User: How does this minibinder sit on its target, the addiction module toxin RelE?

Target: MRYRIKTHQDFDKEFKRLCKKYSSLKADLSALGKSLSENPDQGTSLGKGVRKVRMAIASKGKGKSHGARVITYTEAIVCADNEGTVILLTIYDKADRDSISAAEIDELLRSLRWEL

Starting design: LERIRRMYREALRNENFSMNLLMYFMQEANELTDEARAALQAAGLSPAEVEALPEFRAMKAELDQMRDELFDHRFEQMDREEAEEEGEEGEHN

In silico complex, binder last:
């Protein structure tokens, strides 16, 4: 295991909400977490170490392009053991919104920095 | 497997159980599953034979059930926290 996965409070709230809609989502997150710990550089870079990662919603049955988007932040290697951390900042259903703004990303990063 | 069962039992007693600990639980469960799969394949089973093996399927089912229960435990905690905030303010939605 190369990367540890952590979550932002906003991710927690949004994930819980989506679990009420999609019964597979707990398993879907387990699969994404495994993928991210092995390859944290997937998805589309949004700058500042932030990426947009597609997550399939199996109970939705439409593949990754119609599933959820997870906004991640990857911290650089911070210690001699070469472990990194990927933080799940937020998640949204593609059907509910098309994109996330730079201002929203900046706010998520600000709230995370205050917690650190 | 016994270490993961211990983690599960401790998490259920933790009033401050977090999503970070849940993510860690899932990573440990995935690692155990991969290790078991690799050991069975090294013993000569094909991938299809491993996935069909009753003992392997039972292990995965137990891990999945513990995961789902921990999510429900965390979500119930979040629901209680949200209800307390709404009750304190006296607001309606």
């Amino acid at each position: 295991m190369r990367y540890r996965i952590k979550t932002h409070q906003d991710f927690d709230k949004e994930f819980k909400r989506l679990c009420k809609k999609y019964s597979s989502l707990k398993a879907d997150l387990s699969a994404l977490g495994k993928s991210l710990s092995e390859n944290p550089d997937q998805g589309t870079s949004l700058g500042k170490g932030v990426r947009k990662v597609r997550m399939a919603i199996a109970s939705k049955g439409k593949g990754k392009s119609h599933g959820a988007r997870v906004i991640t932040y990857t911290e650089a290697i911070v210690c001699a053991d070469n472990e990194g951390t990927v933080i799940l900042l937020t998640i949204y259903d593609k059907a509910d919104r098309d994109s996330i703004s730079a201002a929203e990303i900046d706010e998520l990063l600000r709230s995370l920095r205050w917690e650190l | 497997l016994e270490r993961i069962r211990r983690m599960y039992r401790e998490a259920l007693r933790n009033e401050n159980f977090s999503m970070n600990l849940l993510m860690y639980f899932m990573q440990e469960a995935n690692e155990l599953t991969d290790e078991a799969r690799a050991a069975l394949q090294a013993a000569g089973l094909s991938p299809a034979e491993v996935e069909a093996l009753p003992e392997f399927r039972a292990m995965k089912a137990e891990l999945d059930q513990m995961r789902d229960e921990l999510f429900d435990h965390r979500f119930e905690q979040m629901d209680r926290e949200e209800a307390e905030e709404e009750g304190e303010e006296g607001e309606h939605n």

Model: All structures and binding effects here are computed, with no experimental measurement behind them. The binder lies against RelE with helices 2 and 4. Its M19, M23, M26, F71 and F75 cover a surface including target I5, T7, F15, C19 and L29, while its N20 and Q27 hydrogen-bond to the backbone of a target strand. Binder D34, D72, D79 and E82 form salt bridges with target lysines.

User: What happens to binding when the binder carries D68Q and F71D?

Model: It probably deteriorates sharply. In helix 4, binder D68 rests against target K26, and F71 against target F15, K26 and L29. The mutant cannot be placed reliably. Putting a charge into that greasy patch is the likely problem, though the edits aren't separated.

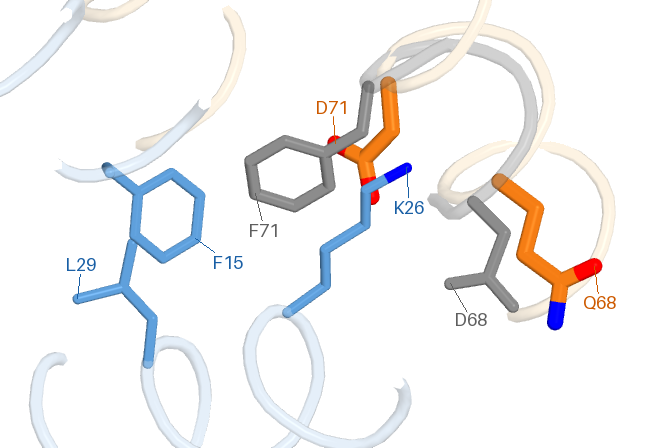
F71D and D68Q near target F15, K26 and L29, with old side chains gray, new ones orange and target residues blue. The close-ups each come from a single predicted structure, whose polar contacts are dashed; some don't hold up in repeat predictions, and the text doesn't count them.

User: With E31N, D68N and E82D, is binding tightened or loosened?

Model: Neither, by the prediction, so the start remains the current lead. Binder position 31, in helix 2, has no lasting contact either way. On helix 4, N68 only grazes target K26, and the shorter D82 loses the salt bridge to target K16. Those contacts seem dispensable.

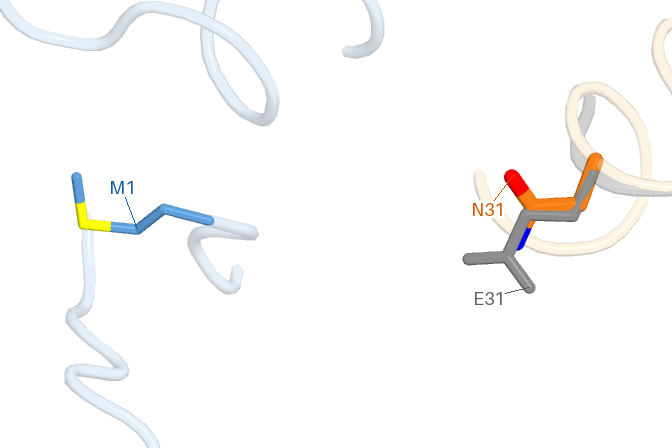
E31N beside target M1.

User: Rank N30A against the current lead: which binds more strongly?

Model: They are predicted to be equivalent, and the edit isn't kept. Binder N30, in helix 2, brushes target S30 and K34. Alanine settles against that lysine, with no evident benefit.

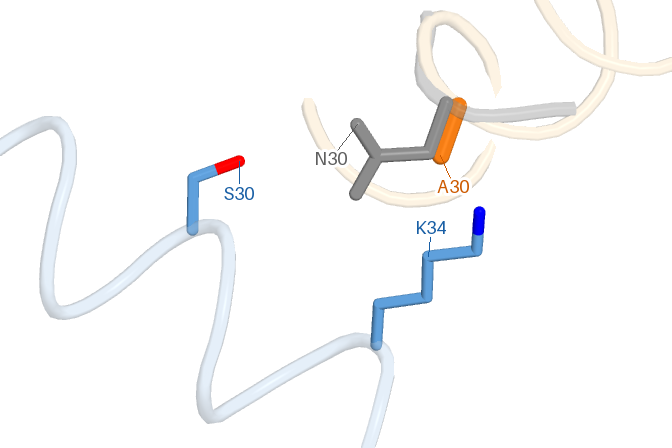
N30A with target S30 and K34.

User: What is the expected outcome of D72F and M78Q?

Model: Probably unchanged binding, so the current lead stays. Both sit in helix 4. Phenylalanine gives up the salt bridge to target K26 and finds no new partner. Glutamine keeps methionine's contact with target K16 but loses D12 and K13. This part of the interface appears forgiving.

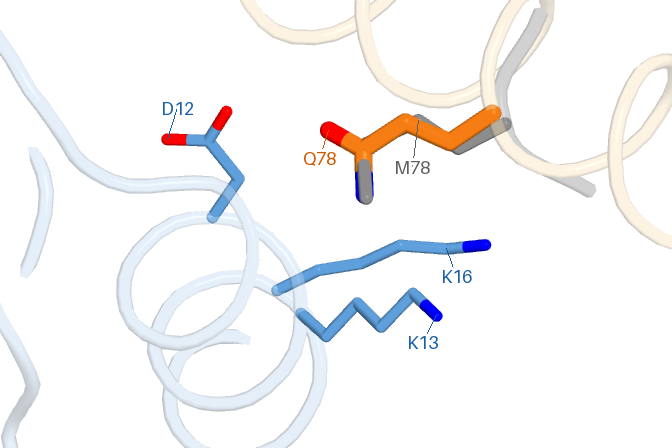
M78Q with target D12, K13 and K16.

User: Is binding lost with E31V and Q77L?

Model: No, a gain is predicted, and this mutant becomes the current lead. Neither position, in helices 2 and 4 respectively, holds onto RelE before or after. Both become more hydrophobic, but the contacts don't explain the gain or say which edit matters.

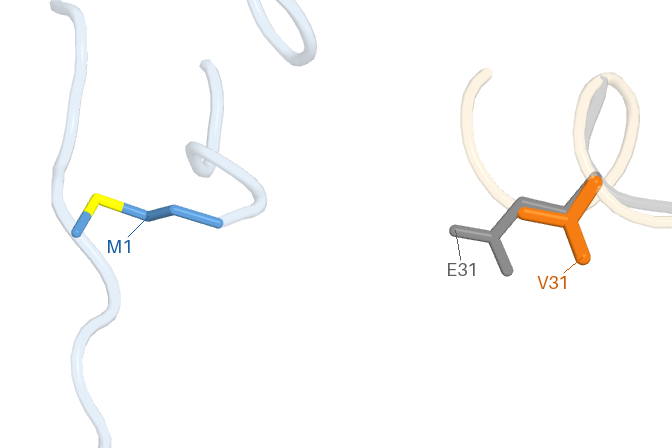
E31V beside target M1.

User: In which direction do Q27M, R67T and F75S shift affinity?

Model: Downward; predicted affinity drops steeply, and the edits are discarded. In helix 2, methionine touches target G33 but cannot reproduce glutamine's hydrogen bond to the target Y3 backbone. In helix 4, threonine loses arginine's packing against target K26 and A27, and serine merely skims target K16, where phenylalanine covered F15, K16 and C19. Binder N30 gains a hydrogen bond to target S30, and binder D68 a salt bridge to target K26, apparently too little to compensate.

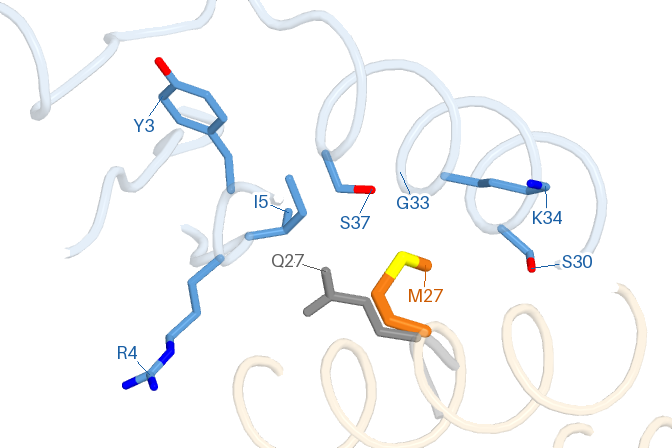
Q27M among target residues including Y3, I5 and G33.

User: What happens to binding with E81R?

Model: It probably stays level, and the edit is left behind. This reverses a charge on helix 4, but neither side chain engages RelE.

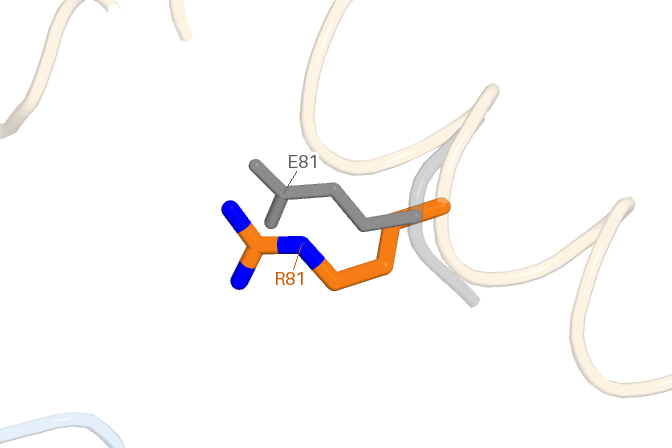
E81R, with no target residue close enough to draw.

User: Do N30A, L53D and L63F tighten or loosen binding?

Model: They tighten it, as modelled, making this the current lead. Binder position 30 leans on target K34 before and after. Binder positions 53, in a loop, and 63, in helix 4, stay off the target, and binder M26 loses touch with target L29. These contacts don't account for the gain. N30A alone was neutral in the starting design, which suggests the other edits or the combination matter.

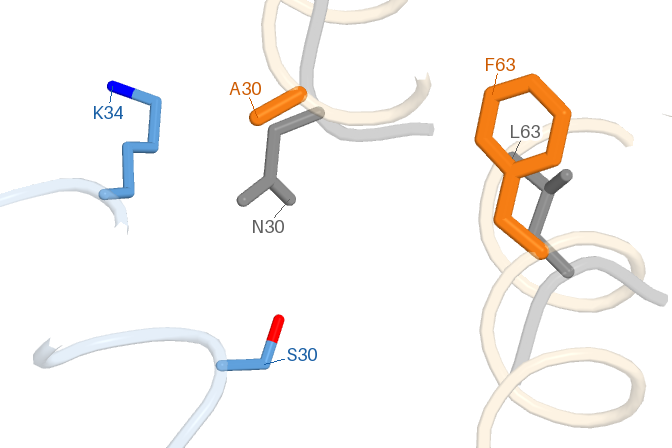
N30A and L63F, with target S30 and K34.

User: Which binds more strongly, the current lead or a mutant with A30G and R67P?

Model: The current lead, by a wide predicted margin. Binder A30 rests on target K34, and binder R67 on target K26 and A27, whereas the mutant has no dependable placement. Glycine is flexible and proline interrupts helical hydrogen bonding, so either may unsettle a binding helix.

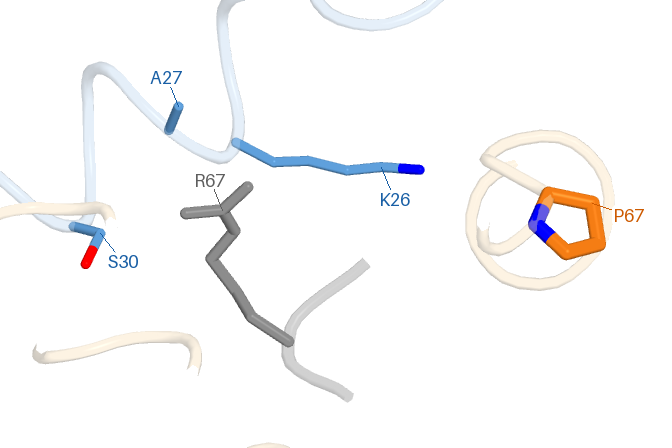
R67P laid onto the earlier design's pose, with target K26, A27 and S30.

User: What should we expect from G87Q?

Model: Probably unchanged binding, and the current lead stands. This binder loop position has no persistent contact with RelE as either glycine or glutamine.

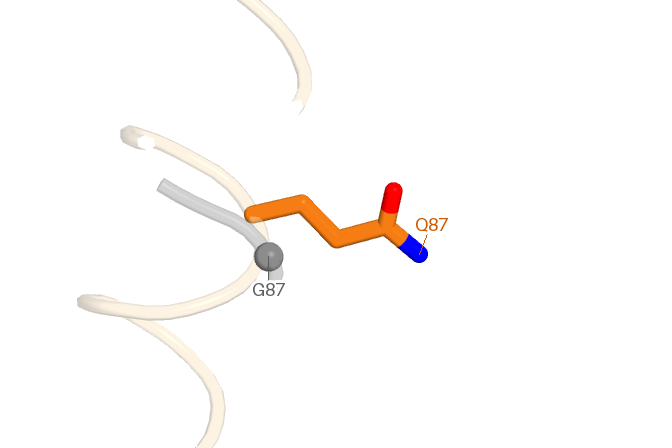
G87Q, with no target residue near enough to show.

User: Is binding lost with M23I?

Model: Yes, predicted binding declines, so methionine stays. In the current lead it reaches from helix 2 to target I5 and L29, while isoleucine reaches only I5. Binder Y24 also parts from target R4, and binder A30 from target K34. A long, flexible side chain seems to fit this hydrophobic spot better than a shorter, branched one.

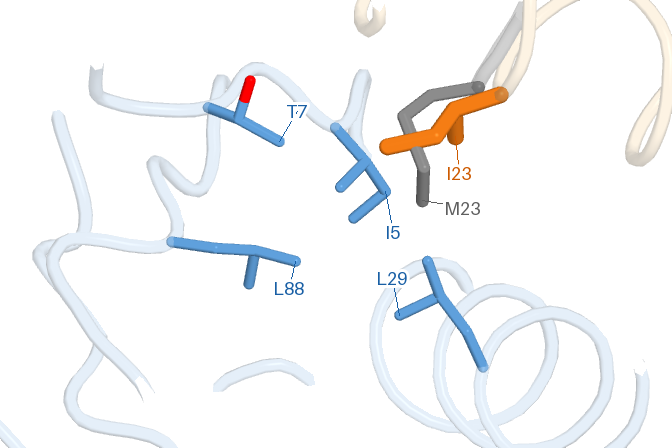
M23I with target I5, T7, L29 and L88.

User: Which way do Q27Y, F71R and M78Y move affinity?

Model: Far downward, in the prediction, so none is kept. They replace the binder's hydrogen bond partner for target Y3, its ring against target F15, K26 and L29, and its methionine against target D12, K13 and K16. No trustworthy bound arrangement emerges. Charged arginine plausibly suits the hydrophobic patch poorly, but either bulky tyrosine could contribute.

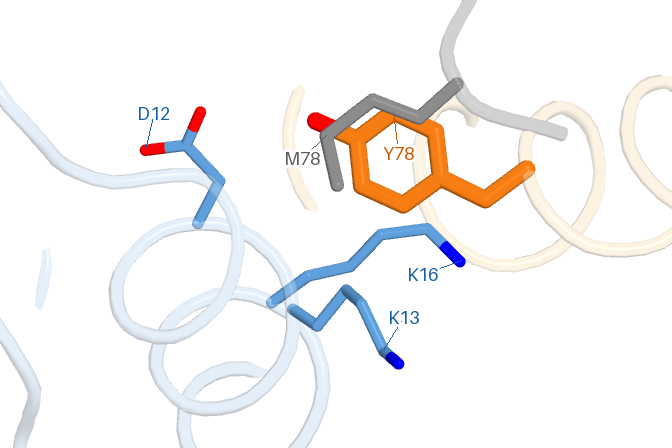
M78Y laid onto the earlier design's pose, with target D12, K13 and K16.

User: What happens when the binder carries Y24G?

Model: Binding probably improves, and this becomes the current lead. The helix 2 tyrosine lay against target R4, while glycine makes no stable contact. Losing that contact doesn't explain the gain, and glycine usually destabilizes helices. Perhaps removing the ring lets the helix sit better against the target strand.

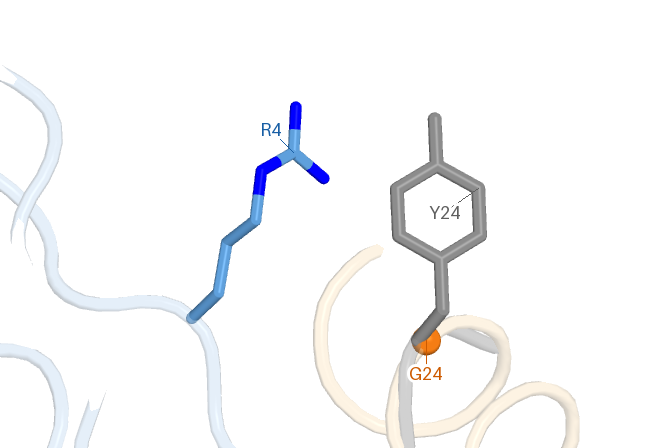
Y24G beside target R4.

User: With M23F, Q27Y and F71Y, is binding tightened or loosened?

Model: Greatly loosened, as modelled, so the current lead holds. Binder F23 keeps target I5 and L29 but trades T7 for L88. Binder Y27 packs and hydrogen-bonds with target R2, giving up glutamine's bonds to the backbone of target Y3 and I5. Binder Y71 retains its packing and adds hydrogen bonds to target S30 and the K26 backbone. Elsewhere, binder M19 gains target F15, and binder R67 loses target K26. The lost strand bonds, extra bulk or a partly buried hydroxyl may outweigh the new contacts, but no edit is isolated.

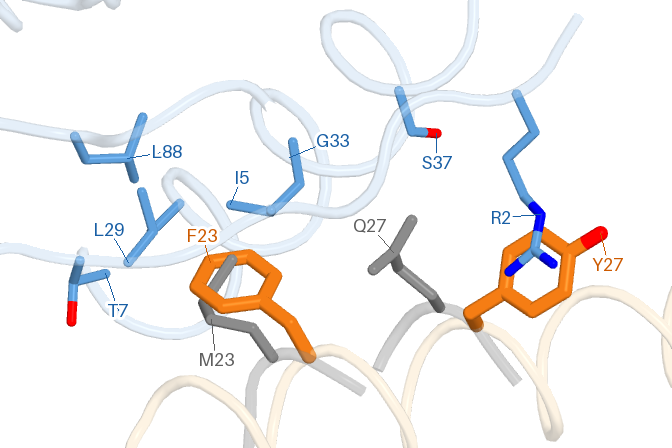
M23F and Q27Y among target residues including R2, I5, L29 and L88.

User: How does a mutant with S18T and D64A rank against the current lead?

Model: Their computed binding looks equivalent, and neither edit is adopted. Binder positions 18, in a loop, and 64, in helix 4, lack lasting target contacts in both designs.

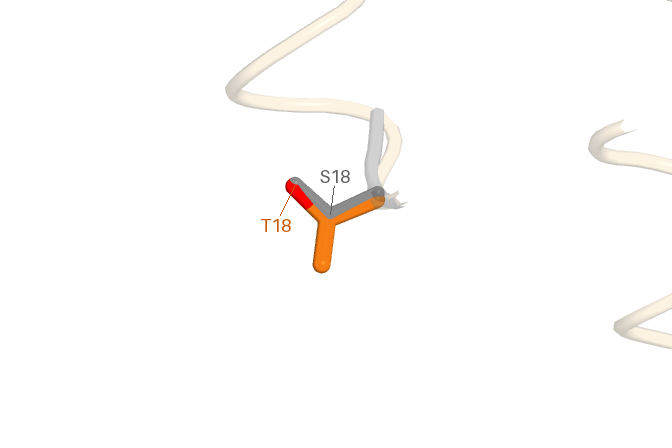
S18T, with no target residue close enough to draw.

User: What is the expected outcome of E91A?

Model: Probably unchanged binding, leaving the current lead in place. The edit removes a charge from the binder's tail, where neither residue engages RelE.

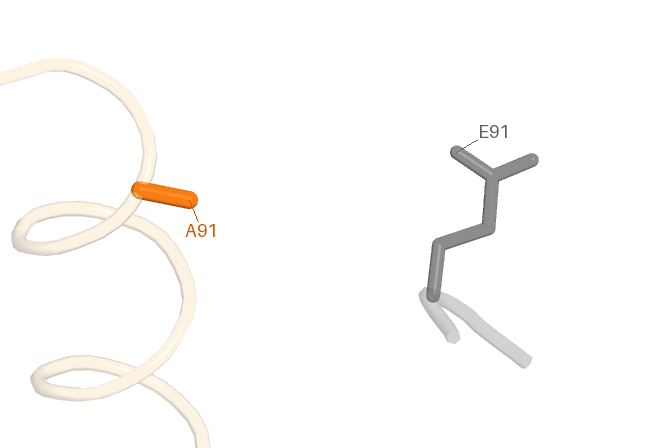
E91A, with the old binder laid onto the new pose and no target residue near enough to show.

User: Which design comes out best overall?

Model: The one carrying Y24G, N30A, E31V, L53D, L63F and Q77L: LERIRRMYREALRNENFSMNLLMGFMQEAAVLTDEARAALQAAGLSPAEVEADPEFRAMKAEFDQMRDELFDHRFELMDREEAEEEGEEGEHN

It is predicted to bind far better than the start, with a confidently modelled interface.

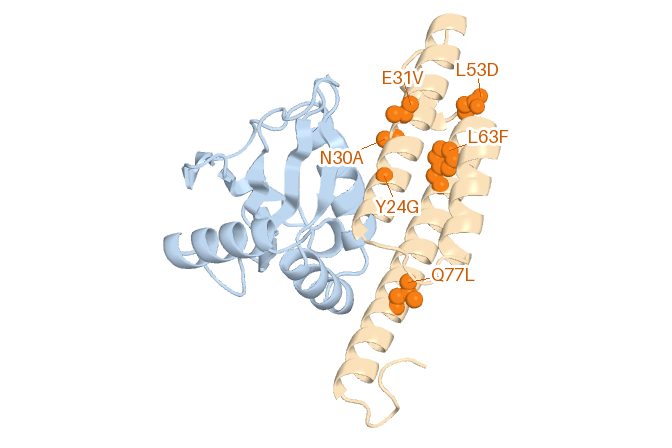
The whole final complex, with the target pale blue, the binder pale orange and side chains that differ from the start as orange spheres.

User: So what does RelE want from a binder?

Model: The predictions favor a hydrophobic center beside hydrogen bonds to the target strand. On binder helix 2, that means flexible M23 against target I5, T7 and L29, with the amides of binder N20 and Q27 meeting the strand's backbone. On helix 4, it means phenylalanines at 71 and 75 around target F15, with binder R67 along target K26 and A27. Of these, only M23 is tested alone; N20 is never varied, and the others change only in groups.

Around that center, binder M19, M26 and M78 add packing, and binder D34, D72 and D79 pair with target K34, K26 and K16, although 72 and 78 tolerate joint replacement. The predictions also favor glycine over tyrosine at binder position 24, while the other gains come from grouped edits mostly outside the contact surface. They argue against isoleucine at 23 and, less certainly, against charge at 71, a small polar residue at 75, replacing Q27, crowding the center with larger rings, or putting proline in a binding helix.